# Fitting a nanobody to a helical face of glutamate racemase

How does a binder grip a surface where oily and charged side chains lie side by side? The site considered here, on bacterial glutamate racemase, is mostly helical and mixes leucine, isoleucine, valine and a loop tryptophan with glutamates and lysines. Covering the nonpolar groups can release water favorably, but any charge buried along the way needs a new partner.

Target sequence: MNNNSIGVFDSGLGGLTVLKEITSILPSENIVYFGDTARVPYGSRSKETVIKYTFQAINFLISKGVKAIVIACNTATARSLELAQAKYDIPIIGVIEAGARTAAYTTKNKVVGVIGTEGTINSKAYEGEIHKLDDRITIIGKACPLFVPIVEEGWANTEVAELTAKKYLEELQASNIDSLVLGCTHYPLLKKTINKVLEGKISLVNPARETAKDLKDVLTKNNLLNTNADKGGYYKYYVSDIPERFASIGKEFLNREITDIEQVEIQKY

Starting nanobody (VHH) sequence: QVQLQESGGGLVQAGGSLRLSCAVSGIIFSAAIMYWYRQAPGKQRELVAIIFQSGETVYADSAKGRFTISRDNTKNTVYLQMDNLKPEDTAVYYCNASINRQQYWGQGTQVTVSS

Folding the sequences together gives this model.
Amino acid sequence: MNNNSIGVFDSGLGGLTVLKEITSILPSENIVYFGDTARVPYGSRSKETVIKYTFQAINFLISKGVKAIVIACNTATARSLELAQAKYDIPIIGVIEAGARTAAYTTKNKVVGVIGTEGTINSKAYEGEIHKLDDRITIIGKACPLFVPIVEEGWANTEVAELTAKKYLEELQASNIDSLVLGCTHYPLLKKTINKVLEGKISLVNPARETAKDLKDVLTKNNLLNTNADKGGYYKYYVSDIPERFASIGKEFLNREITDIEQVEIQKY
Amino acid sequence: QVQLQESGGGLVQAGGSLRLSCAVSGIIFSAAIMYWYRQAPGKQRELVAIIFQSGETVYADSAKGRFTISRDNTKNTVYLQMDNLKPEDTAVYYCNASINRQQYWGQGTQVTVSS
Repeated sequence: MNNNSIGVFDSGLGGLTVLKEITSILPSENIVYFGDTARVPYGSRSKETVIKYTFQAINFLISKGVKAIVIACNTATARSLELAQAKYDIPIIGVIEAGARTAAYTTKNKVVGVIGTEGTINSKAYEGEIHKLDDRITIIGKACPLFVPIVEEGWANTEVAELTAKKYLEELQASNIDSLVLGCTHYPLLKKTINKVLEGKISLVNPARETAKDLKDVLTKNNLLNTNADKGGYYKYYVSDIPERFASIGKEFLNREITDIEQVEIQKY
Repeated sequence: QVQLQESGGGLVQAGGSLRLSCAVSGIIFSAAIMYWYRQAPGKQRELVAIIFQSGETVYADSAKGRFTISRDNTKNTVYLQMDNLKPEDTAVYYCNASINRQQYWGQGTQVTVSS
């Protein structure tokens, strides 16, 4: 049993959608969140740059004494998870395995769509993980680079979001998918808009909930659960850019106030 | 102080063309998402076109194939080229900028398309 914090890393604000699920399933755990808001977007960066940024984030979180790390960012998971697991001795999990497992078990016609950043889609990480479970599944990936700016400007439920989603999703609709993986931490905020454009006919897979369940299993197997409620449920936030902007926008992602937030010079790690 | 100033409106016959401009000051223009909206008499304001910081564009169905939005970051100006105009395009056209979750509106320019 261990009351040290869980480290949660995202490229920015979107990882709060994963944090929300973690706090729901594991309310007694302490959390240190790092959002690399000064260096977004990750999705258009080179693989080498994403790996470098991910290792700096992990080094920072380890310096805070975390007992396990969740890489919430799909792009960082896609590019870096295997290398991170090989380099560091504490448990490190990402979001793609949980999302891939859920998609493989949800599809009935074996045709699955995946939306995400260019980095996530071009890595083929979802294809690789899904095919470990069922190599007969056809995966159709689509990069959707405008979705993150739309969400971060607060337009997830606007005509702007609908028109953009219609543009991105028409190819996937024509391809007879029966399920769609929301392969970016920002995209759950677009769920209502995406469902509207898809006319409710396609099952949406959000990796965040299943990642939180995987985290619970990892903590249980390694005897790392915090069972002392008096020493749990505390959240500390770190960002590489302006804390006040993160707190203001992040309230929308969490549907609660963000207190106890600090800026970090992440490049030093 | 943020200012958006539309120009280029006027009277045009059906089938004709107009080019609207919107000059922007008081914000970092290259960081803004730029929009054109329109409002016809007795109707709600409706989106016409969007141009993102990347230069990528999105159009309402009513504008597709006839209207082209563009931006010139060196002049801090967004444009709307309107071709094959119809009487239904008669409206006040508004420029809008969105940056850091703040929206800024111009005062509008009248476009009138006669049959």

All structures here are computed, and every effect on binding comes from a calculation on the interface rather than from an experiment. Residues are numbered sequentially along each chain, without an antibody numbering scheme. Each design makes one substitution in the reference, the best design so far, and is compared with it.

## The CDR2 and CDR3 contacts

Glu56Tyr, in CDR2, makes the nanobody far less likely to bind, by the model. In the reference, Glu56 packs against target Leu146 and forms a salt bridge with target Lys167. Tyrosine is bulkier and cannot supply the negative charge, and the variant has no reliably predicted position on the target. Either size or charge could be responsible.

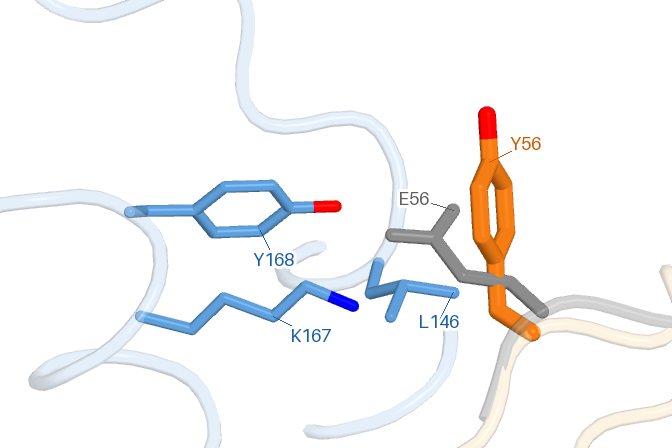
Glu56Tyr beside target Leu146, Lys167 and Tyr168, with the old side chain in gray, the new one in orange and target residues in blue. In every panel, a dashed line is a polar contact in that particular model; the text goes by what most predictions agree on, which may be fewer bonds.

With Gln103Arg, in CDR3, computed binding goes down sharply. Gln103 only grazes target Trp155, yet with arginine there the model cannot settle on a complex. So faint a contact does not explain so large a loss.

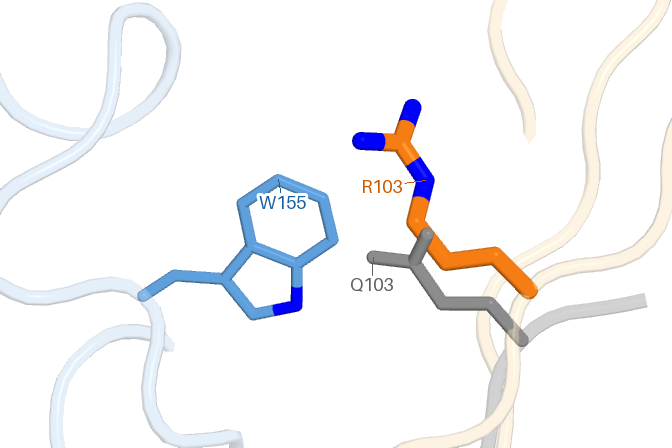
Gln103Arg with target Trp155.

Phe52Ile, in CDR2, is computed to be strongly unfavorable. The phenylalanine ring rests on target Leu146 and Ile150, and no dependable binding arrangement emerges without it. Isoleucine is also hydrophobic, but it is shorter and branched, so this patch probably needs the reach and flat shape of the ring.

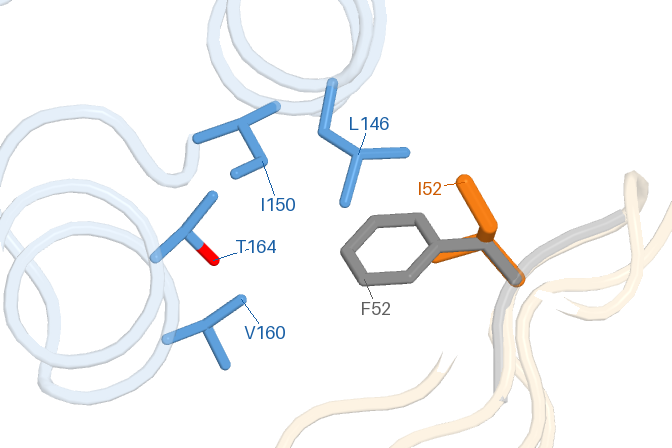
Phe52Ile laid onto the earlier design's pose, with target Leu146, Ile150, Val160 and Thr164.

Computed binding falls steeply with Arg101Asn, in CDR3. Arg101 hydrogen-bonds to the backbone of target Val151 and Glu152, packs against Glu153 and Ile249, and forms a salt bridge with Glu252. Its own backbone also bonds to target Glu153. Short, neutral asparagine is unlikely to span this network, and the variant's placement is uncertain.

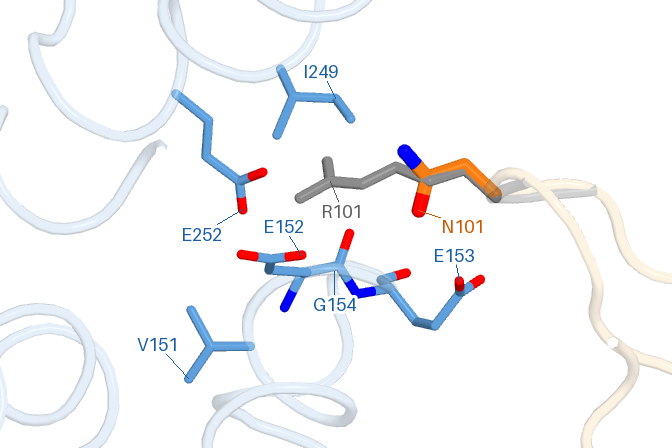
Arg101Asn laid onto the earlier design's pose, with target Val151, Glu152, Glu153, Gly154, Ile249 and Glu252.

Thr57Phe leaves the nanobody less likely to bind, by the model. This CDR2 threonine hydrogen-bonds to target Lys167 through its backbone, which phenylalanine could do in principle. Even so, the variant cannot be placed with confidence, perhaps because the side chain influences the shape of the local backbone. The starting design remains the reference.

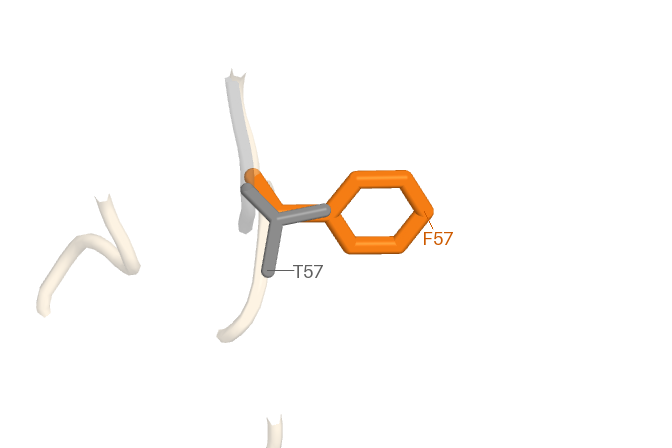
Thr57Phe, with no target residue near enough to be drawn.

## Around target Trp155 and the neighboring nonpolar patch

Tyr35Lys, in CDR1, is computed to be favorable. Both side chains pack against target Trp155, lysine presumably using its hydrocarbon stem. Nearby, binder Ile33 gains contact with target Glu153, while framework Leu47 loses contact with target Glu159. Removing a bulky ring may let the surfaces settle differently. This design becomes the reference.

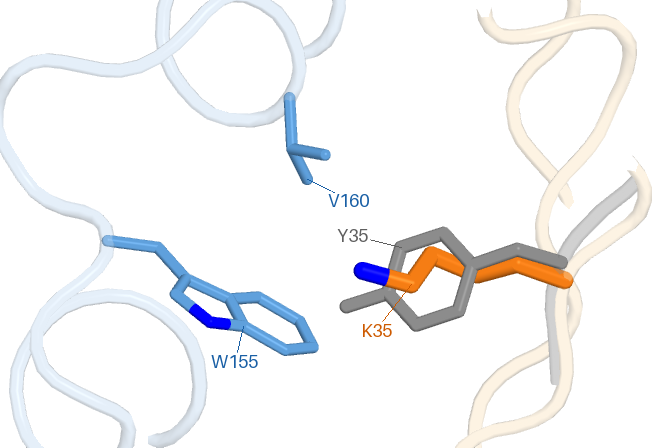
Tyr35Lys with target Trp155 and Val160.

Phe52Tyr sends computed binding far down. The ring that lay on target Leu146 and Ile150 now carries a hydroxyl, and the model finds no convincing complex. A plausible reason is that the patch has neither room nor a partner for that polar group. Together with the isoleucine result, this suggests a need for both ring shape and nonpolar character.

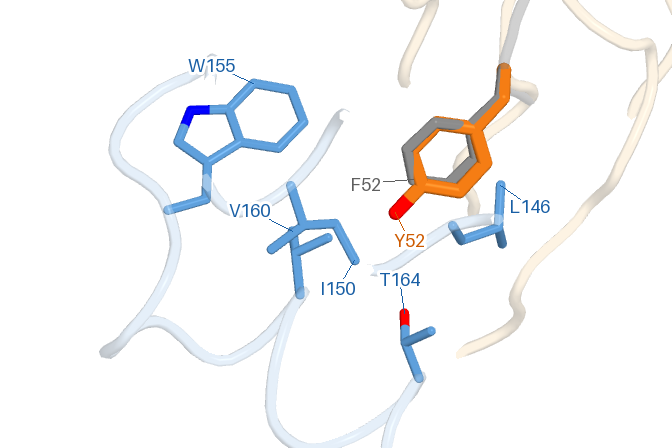
Phe52Tyr laid onto the earlier design's pose, with target Leu146, Ile150, Trp155, Val160 and Thr164.

By the model, Ile33Phe in CDR1 makes the nanobody more likely to bind. Isoleucine packs against target Glu153 and Trp155; phenylalanine keeps both contacts and also reaches target Pro149. Aromatic faces sit well against proline rings, and the broader side chain probably covers more nonpolar surface. The new reference carries Ile33Phe + Tyr35Lys.

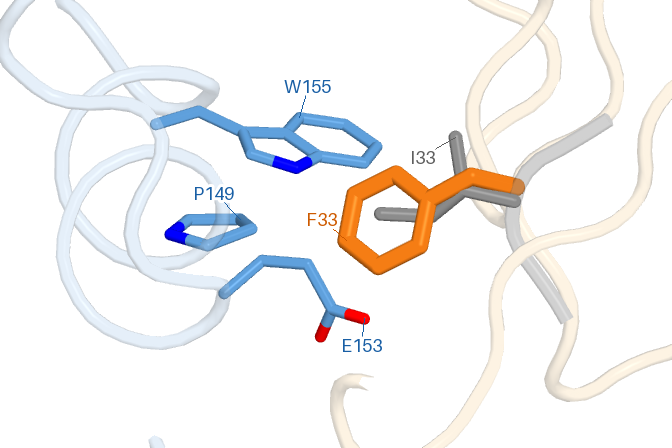
Ile33Phe with target Pro149, Glu153 and Trp155.

Ser98Met, in CDR3, is computed to be unfavorable. In the reference, serine hydrogen-bonds to target Glu153 and packs against Trp155. Methionine keeps the packing but loses the bond, and binder Phe33, Lys35 and Ile50 all lose contact with that tryptophan, suggesting that the longer side chain crowds them out. New contacts do not compensate: binder Phe33 meets target Ile150, binder Leu47 meets target Leu163, and the backbone of binder Asn100 bonds to target Glu153.

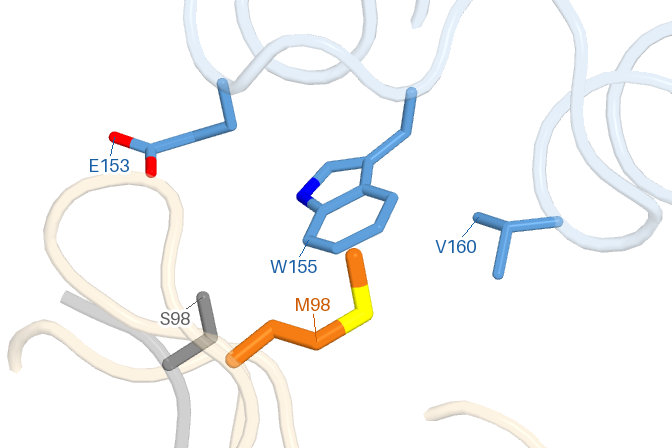
Ser98Met with target Glu153, Trp155 and Val160.

## The CDR2 backbone at target Lys167

Thr57Leu brings computed binding down by a wide margin. The backbone hydrogen bond to target Lys167 disappears, and leucine only brushes that residue. A side-chain change can thus cost a contact made by the main chain.

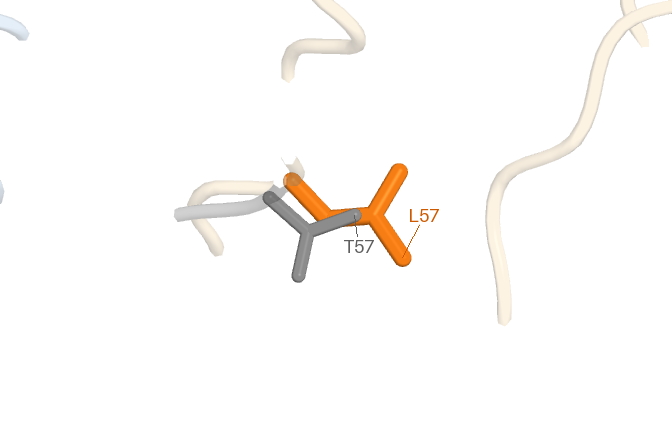
Thr57Leu, with no target residue close enough to be shown.

Computed binding also goes down with Thr57Glu, though less severely. The backbone bond to target Lys167 survives, and the added negative charge forms no salt bridge with it, so the contacts leave this loss unexplained. Threonine branches close to the backbone and favors extended strands; it may hold CDR2 in shape better than phenylalanine, leucine or glutamate. Thr57 stays.

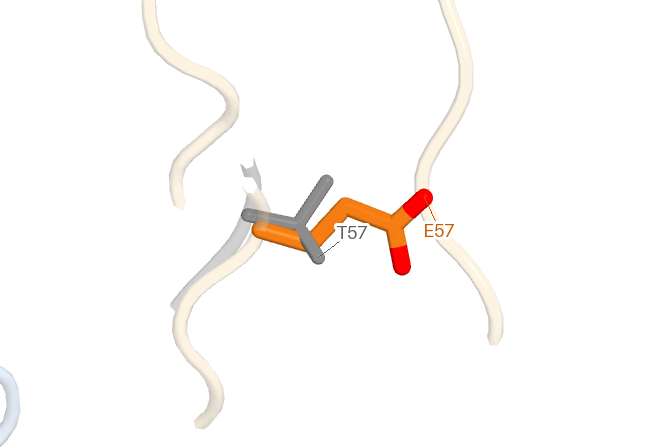
Thr57Glu, with no target residue within drawing range.

## CDR1 and CDR3 along target Glu153 and Trp155

Lys35Val makes the nanobody more likely to bind, by the model. Valine still packs against target Trp155. Elsewhere, binder Phe52 gains contact with target Val160, Ser98 packs against target Glu153, and the backbone of Ile99 hydrogen-bonds to that same glutamate. Tyrosine, lysine and valine all touch the tryptophan, so the progression suggests that less bulk at position 35 lets the neighbors approach more closely. The reference now carries Ile33Phe + Tyr35Val.

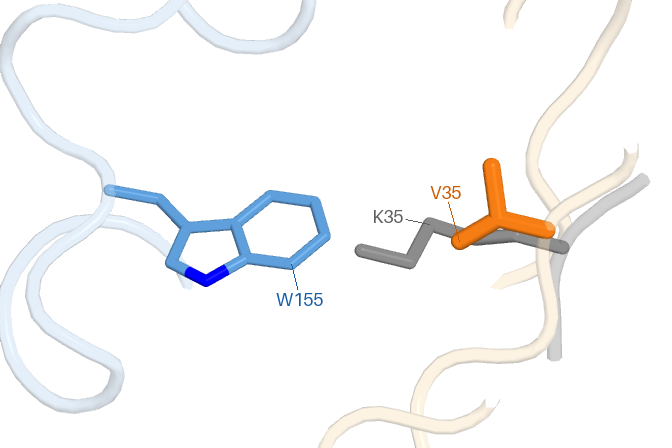
Lys35Val with target Trp155.

Arg101Asn, made in this reference, is computed to be unfavorable, though less so than in the starting design. Asparagine hydrogen-bonds to the backbone of target Glu152 and Glu153 and to target Arg245, while keeping its own backbone bond to Glu153 and the packing against Glu153 and Ile249. It lacks arginine's bond to target Val151 and the salt bridge with Glu252, which probably accounts for the decline. The CDR1 substitutions may help the complex tolerate that loss.

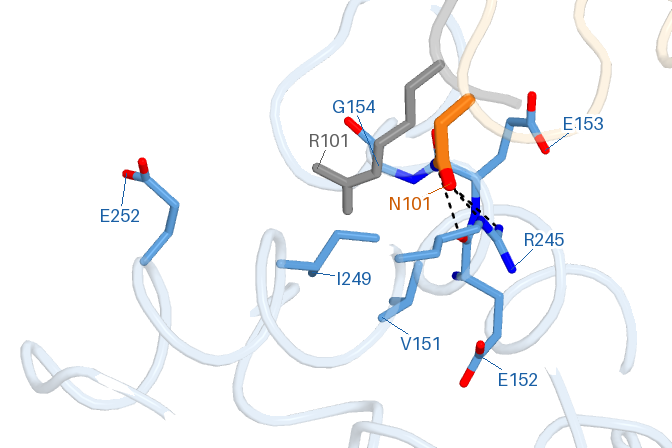
Arg101Asn with target Val151, Glu152, Glu153, Gly154, Arg245, Ile249 and Glu252.

Gln102Met, in CDR3, leaves computed binding essentially unchanged. Glutamine and methionine each make only glancing contact with target Glu153, so their difference in polarity probably has little to act on. The reference keeps Gln102.

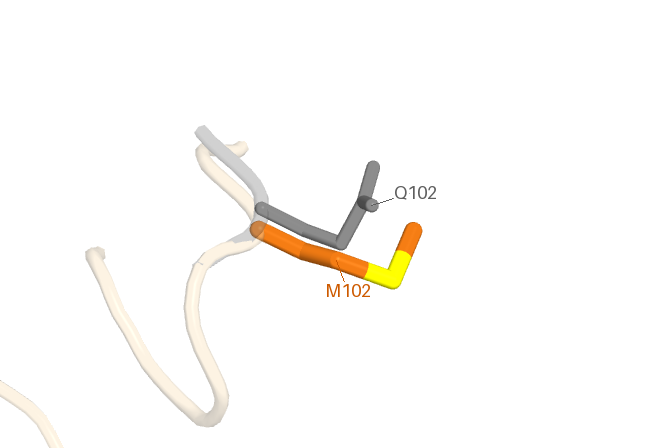
Gln102Met, with no target residue lying close enough to be drawn.

## The whole interface

The best design overall is Ile33Phe + Tyr35Val. By the model, it is far more likely to bind than the starting nanobody, and its interface is predicted with confidence.

Final sequence: QVQLQESGGGLVQAGGSLRLSCAVSGIIFSAAFMVWYRQAPGKQRELVAIIFQSGETVYADSAKGRFTISRDNTKNTVYLQMDNLKPEDTAVYYCNASINRQQYWGQGTQVTVSS

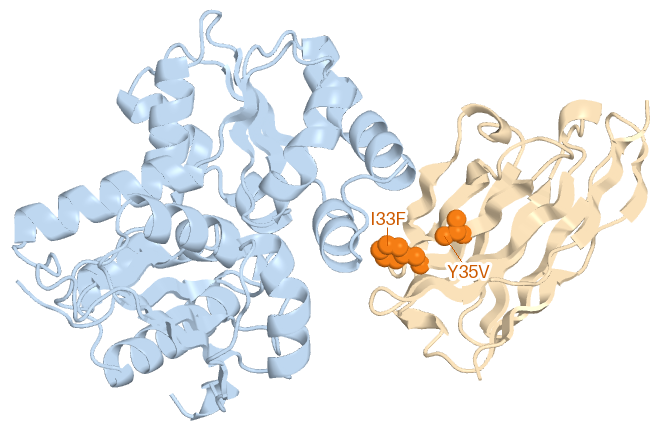
The final complex, with the target in pale blue, the binder in pale orange and side chains that differ from the start as orange spheres.

The predictions favor close, well-shaped packing around target Trp155. Binder position 33 does best with phenylalanine, which in the final complex covers target Pro149, Ile150, Glu153 and Trp155. Position 35 prefers compact valine, and position 98 a small hydrogen-bonding serine. On the adjacent patch of target Leu146, Ile150 and Val160, position 52 calls for an unmodified phenyl ring. Binder Leu47, Ile50 and Val58 extend the packing, although their preferences are untested.

Among the polar contacts, the predictions favor long, positive Arg101 for target Glu252 and the backbone of Val151 and Glu152, with the CDR3 main chain bonded to target Glu153. They also favor Thr57, whose backbone bonds to target Lys167, and Glu56, which packs against target Leu146 even though its initial salt bridge is absent from the final complex.

By the same predictions, the things to avoid are added bulk at binder positions 35 and 98, tyrosine or isoleucine at 52, tyrosine at 56, larger side chains at 57, asparagine at 101 and arginine at 103.